# Nanobody substitutions against a conjugal transfer protein from unclassified Methanosphaera

Target, the conjugal transfer protein or one domain of it: MNSDIINTLFSNIDKIHTTQMGIGRIKRNLKLDLDDGDVVDYCIKRISEYDEVVLKGKNYYIHVDDMIFTVNKNSFTIITAHLK

Starting nanobody, numbered sequentially along the chain: QVQLQESGGGLVQAGGSLRLSCAASGKKFSKFKLGWFRQAPGKEREFVAASNPLDDSTYYADSVRGRFTISRDNAKNTVYLEMNSLKPEDTAVYYCAAGYLIRSGEFGPEDFDFWGQGTQVTVSS

All structures and binding effects described here come from computational prediction, not from experiment.

## L34M + R103K + P109E

L34M + R103K + P109E is predicted to be harmless, with no gain. Binder positions 34 (CDR1) and 109 (CDR3) have no stable target contact with either residue. In CDR3, lysine loses the faint contact of R103 with target I13. The starting design remains the current lead.

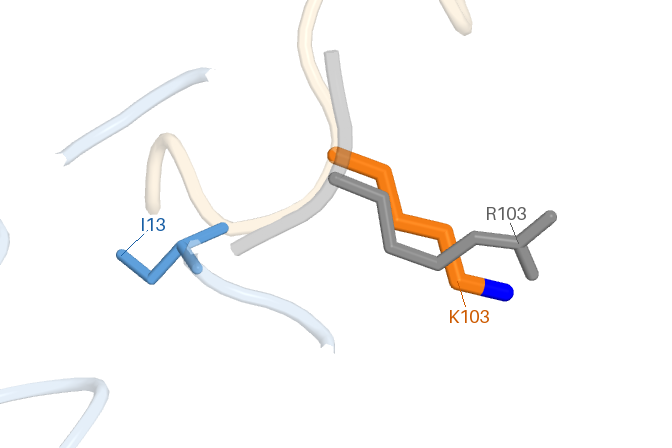
R103K beside target I13, with the old side chain gray, the new one orange and target residues blue. Throughout, dashed lines are the polar contacts of just the one model drawn; some don't hold up in repeat predictions, and the text doesn't count them.

## I102V + R103K

I102V + R103K outperforms the starting design in silico. In CDR3, the smaller valine keeps isoleucine's packing against target helix residues I44 and K45, while K103 grazes target I13 as arginine did. Valine may fit more comfortably, but the contacts are unchanged and neither substitution is isolated. This mutant becomes the current lead.

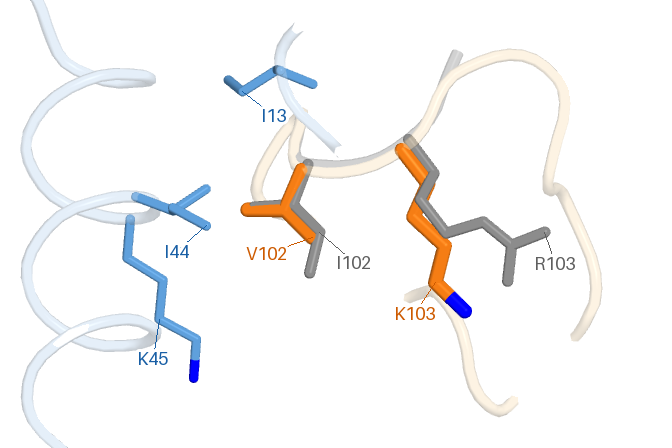
I102V + R103K with target I13, I44 and K45.

## L54F + L101F + D113Q

L54F + L101F + D113Q is computed to be strongly unfavorable, and the model finds no reliable binding mode. In the current lead, binder L54 (CDR2) and L101 (CDR3) both rest against target F10, and D113 (CDR3) skims target K45. Two added rings may crowd F10, though the lost negative charge could also contribute.

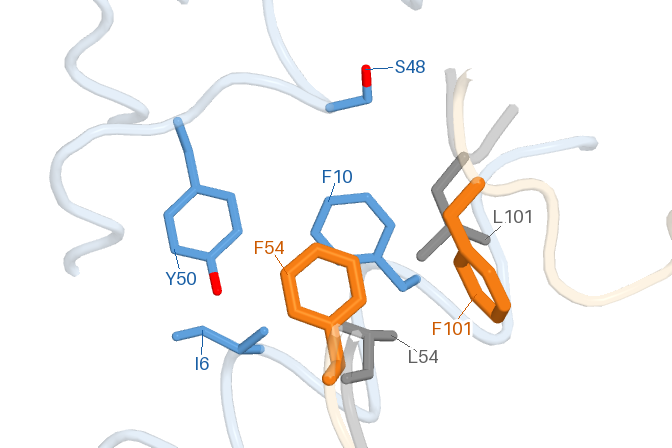
L54F + L101F laid onto the earlier pose, with target I6, F10, S48 and Y50.

## L101M + V102Y

L101M + V102Y is much less likely to bind, by the model. Methionine retains the contact with target F10, and tyrosine still lies against target I44 and K45, but binder Y100 loses its hydrogen bond to target R46. The bulky tyrosine may shift CDR3, although that is only an inference.

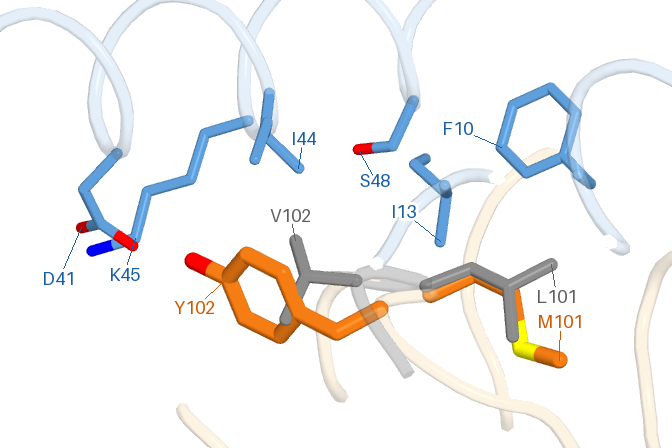
L101M + V102Y with target F10, I13, D41, I44, K45 and S48.

## L101E + D113W

L101E + D113W is predicted to be very harmful, leaving the nanobody's placement uncertain. Glutamate puts a charge where leucine covered the nonpolar ring of target F10, and tryptophan replaces a small acid near target K45. Either could be responsible.

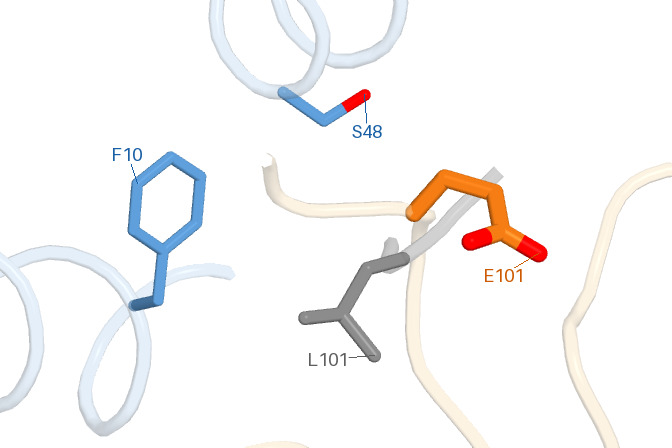
L101E with target F10 and S48.

## Y100E + V102Y

Y100E + V102Y underperforms badly in silico and yields no dependable complex. Binder Y100, in CDR3, lies against target K45 and E49 and hydrogen-bonds to R46. Glutamate removes that broad ring and may repel target E49, while position 102 again gains bulk.

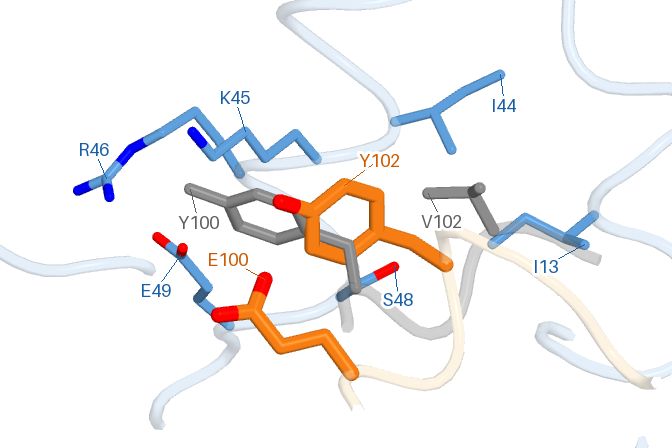
Y100E + V102Y with target I13, I44, K45, R46, S48 and E49.

## F32E + L54A + Y100L

The model rates F32E + L54A + Y100L as far less likely to bind and cannot place it with confidence. Binder F32, in CDR1, only brushes target E49, and glutamate there would bring like charges together. Alanine offers target F10 less surface, and leucine lacks the ring and hydroxyl of binder Y100.

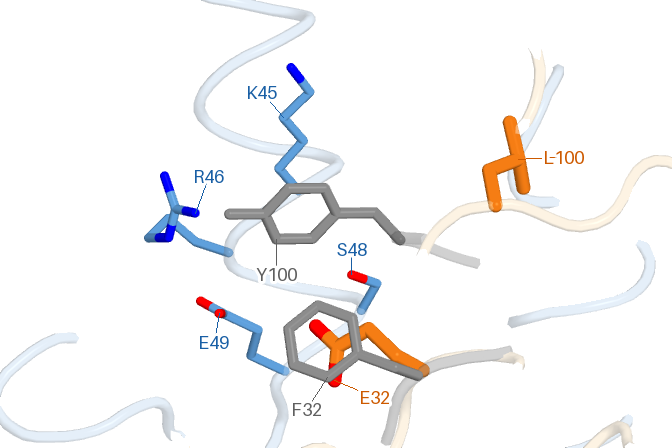
F32E + Y100L laid onto the earlier pose, with target K45, R46, S48 and E49.

## Y100F + L101S + D113S

Y100F + L101S + D113S is computed to be highly unfavorable, with no settled binding mode. Phenylalanine keeps the ring at binder position 100 but drops the hydroxyl. The serines remove nonpolar cover from target F10 and a charge near target K45, so the hydroxyl's own value remains unknown.

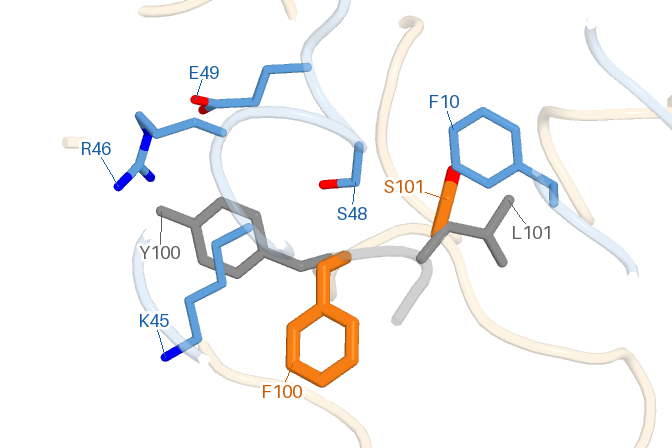
Y100F + L101S laid onto the earlier pose, with target F10, K45, R46, S48 and E49.

## F32I + V102G

F32I + V102G falls far behind the current lead in silico, and its docking is uncertain. Isoleucine removes the ring near target E49. Glycine leaves no side chain to meet target I44 and K45 and may also loosen CDR3.

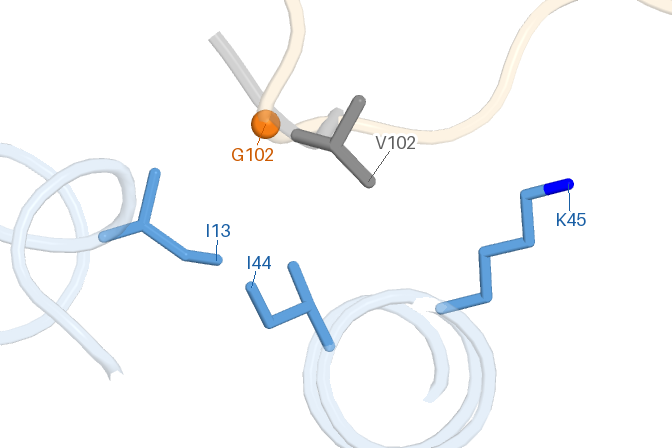
V102G laid onto the earlier pose, with target I13, I44 and K45.

## L54F + D113N

L54F + D113N is predicted to be severely harmful, and no trustworthy complex emerges. Phenylalanine may be too large beside target F10, even with binder L101 intact. However, asparagine also neutralizes the acid near target K45, so the two effects cannot be separated.

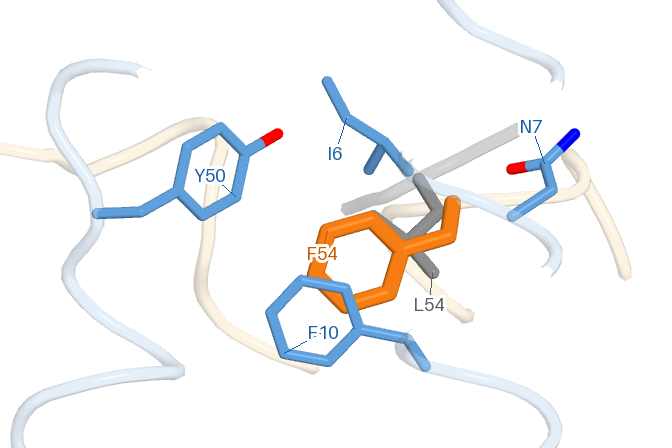
L54F with target I6, N7, F10 and Y50.

## L54I + V102Y + K103R

L54I + V102Y + K103R underperforms by a wide margin in silico. Isoleucine keeps the contact with target F10 and also reaches target S3, I6 and N7. Tyrosine still meets target I44 and K45, and arginine grazes target I13. These contacts do not explain the drop, but V102Y recurs from earlier unfavorable mutants.

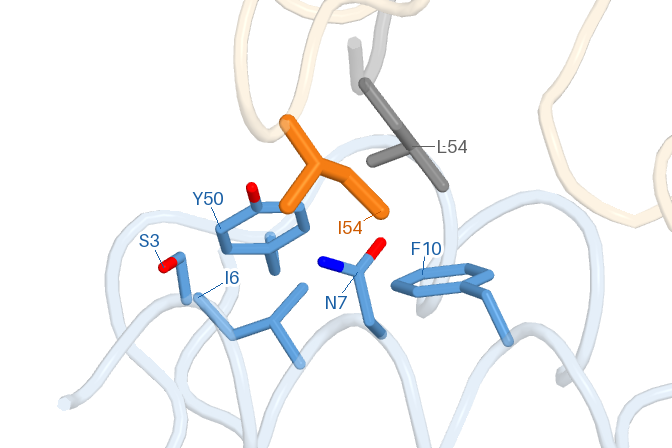
L54I with target S3, I6, N7, F10 and Y50.

## L54Y + L101D

L54Y + L101D is much less likely to bind, by the model, which gives it no clear position on the target. Both leucines against target F10 are replaced, one by a large ring and one by a short acid. Crowding and the cost of burying a charge are both plausible causes.

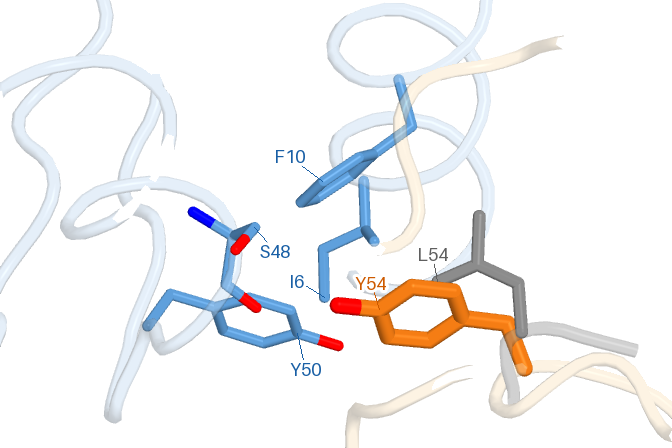
L54Y laid onto the earlier pose, with target I6, F10, S48 and Y50.

## F32Y + L54I + L101M

F32Y + L54I + L101M is predicted to be helpful. Where phenylalanine only brushed target E49, Y32 packs against it and forms a hydrogen bond, as its added hydroxyl allows. I54 contacts target I6 as well as F10, and M101 keeps a nonpolar chain against F10.

No substitution can be credited alone. L54I and L101M each appeared earlier alongside V102Y, which points to that tyrosine as the likelier cause of those losses. This mutant becomes the current lead, retaining V102 and K103.

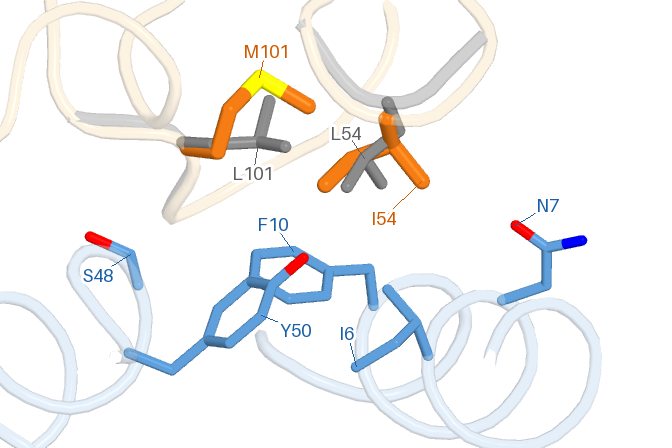
L54I + L101M with target I6, N7, F10, S48 and Y50.

## K28R + M101N

K28R + M101N is computed to be sharply unfavorable and lacks a reliable binding mode. Binder K28, in CDR1, forms salt bridges with target D51 and D65, lies against E49 and hydrogen-bonds to its backbone. Arginine keeps the charge but may not match this geometry, while polar asparagine is probably a poor partner for target F10.

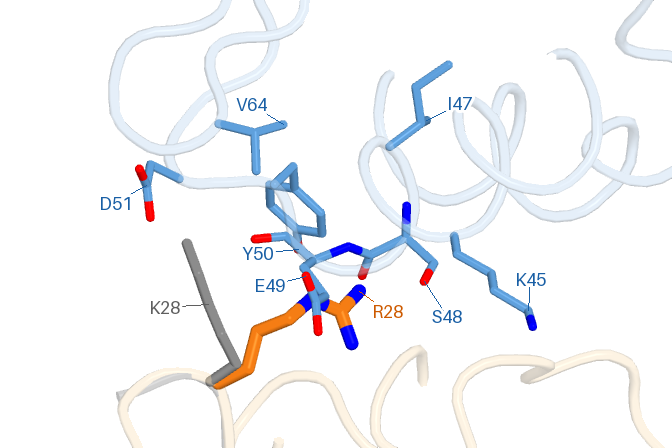
K28R laid onto the earlier pose, with target K45, I47, S48, E49, Y50, D51 and V64.

## V102Q + K103H

V102Q + K103H is predicted to be very harmful. Glutamine keeps the packing against target I44 and K45 and adds a hydrogen bond to target D41. Histidine lightly touches target D14 as well as I13. The added contacts do not account for the loss, although a longer polar chain may suit I44 less well than valine.

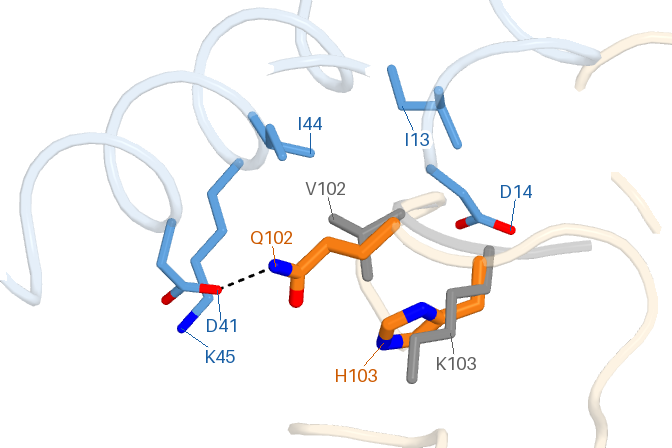
V102Q + K103H with target I13, D14, D41, I44 and K45.

## K28R + K31S + V102N

K28R + K31S + V102N underperforms heavily in silico, with no confident placement. Binder K31, in CDR1, lies along target E49 and Y50 and hydrogen-bonds to the Y50 backbone. Serine lacks its reach and charge. Arginine also alters the residue bridging target D51 and D65, and asparagine puts a polar group beside target I44.

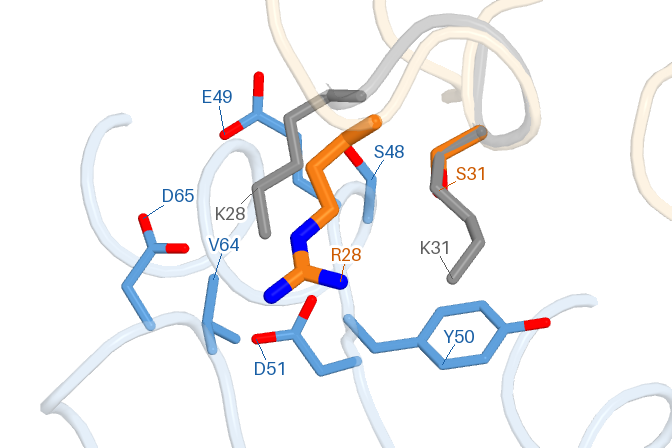
K28R + K31S laid onto the earlier pose, with target S48, E49, Y50, D51, V64 and D65.

## K31R + V102Y

K31R + V102Y is far less likely to bind, by the model. Arginine reproduces lysine's contacts with target E49 and Y50, including the backbone hydrogen bond, and tyrosine still meets target I44 and K45. The contacts offer no explanation. Every mutant carrying V102Y fares much worse, making it the likelier cause, though it is never tested alone.

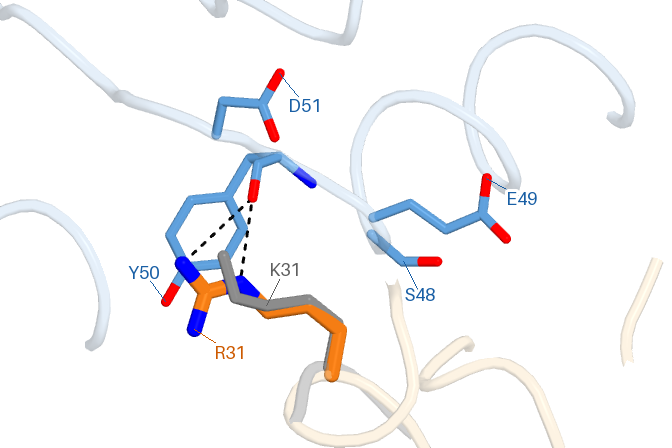
K31R with target S48, E49, Y50 and D51.

## Final design and target preferences

The best design overall carries F32Y + L54I + L101M + I102V + R103K. It is predicted to be far more favorable than the starting nanobody, and its modelled interface is confident.

Final sequence: QVQLQESGGGLVQAGGSLRLSCAASGKKFSKYKLGWFRQAPGKEREFVAASNPIDDSTYYADSVRGRFTISRDNAKNTVYLEMNSLKPEDTAVYYCAAGYMVKSGEFGPEDFDFWGQGTQVTVSS

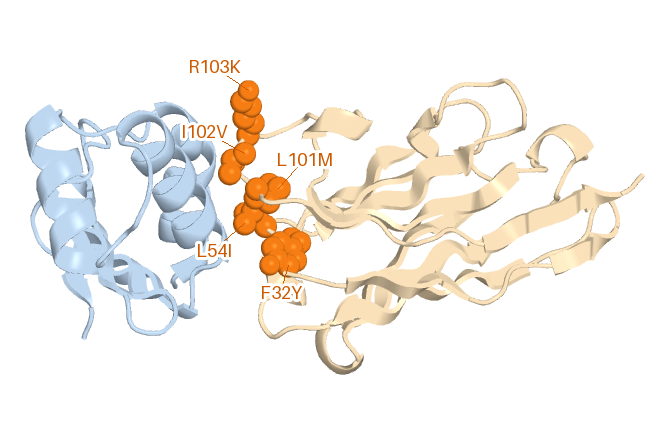
The final complex, with the target pale blue, the binder pale orange and side chains that differ from the start as orange spheres.

At the target's acidic patch of E49, D51 and D65, the predictions favor keeping lysine at binder position 28, a long basic residue at 31, and tyrosine at 32 to hydrogen-bond with E49. Binder Y100 packs against target K45 and E49, while its hydrogen bond to R46 is absent from the final design and appears dispensable.

Around target I6 and F10, the predictions favor medium-sized, nonpolar, nonaromatic side chains, namely isoleucine at binder position 54 and methionine at 101. Against target I44 and K45, they favor a compact hydrophobic residue at 102, with valine in the best design.

The predictions argue against aromatic rings at binder positions 54, 101 and 102, polar or charged residues at 101 and 102, acids near target E49, and shrinking 54 to alanine or 102 to glycine. Mutants that replace binder K28, Y100 or D113 also fare poorly. Each of these substitutions occurs only in combination with others, so its individual cost remains an inference.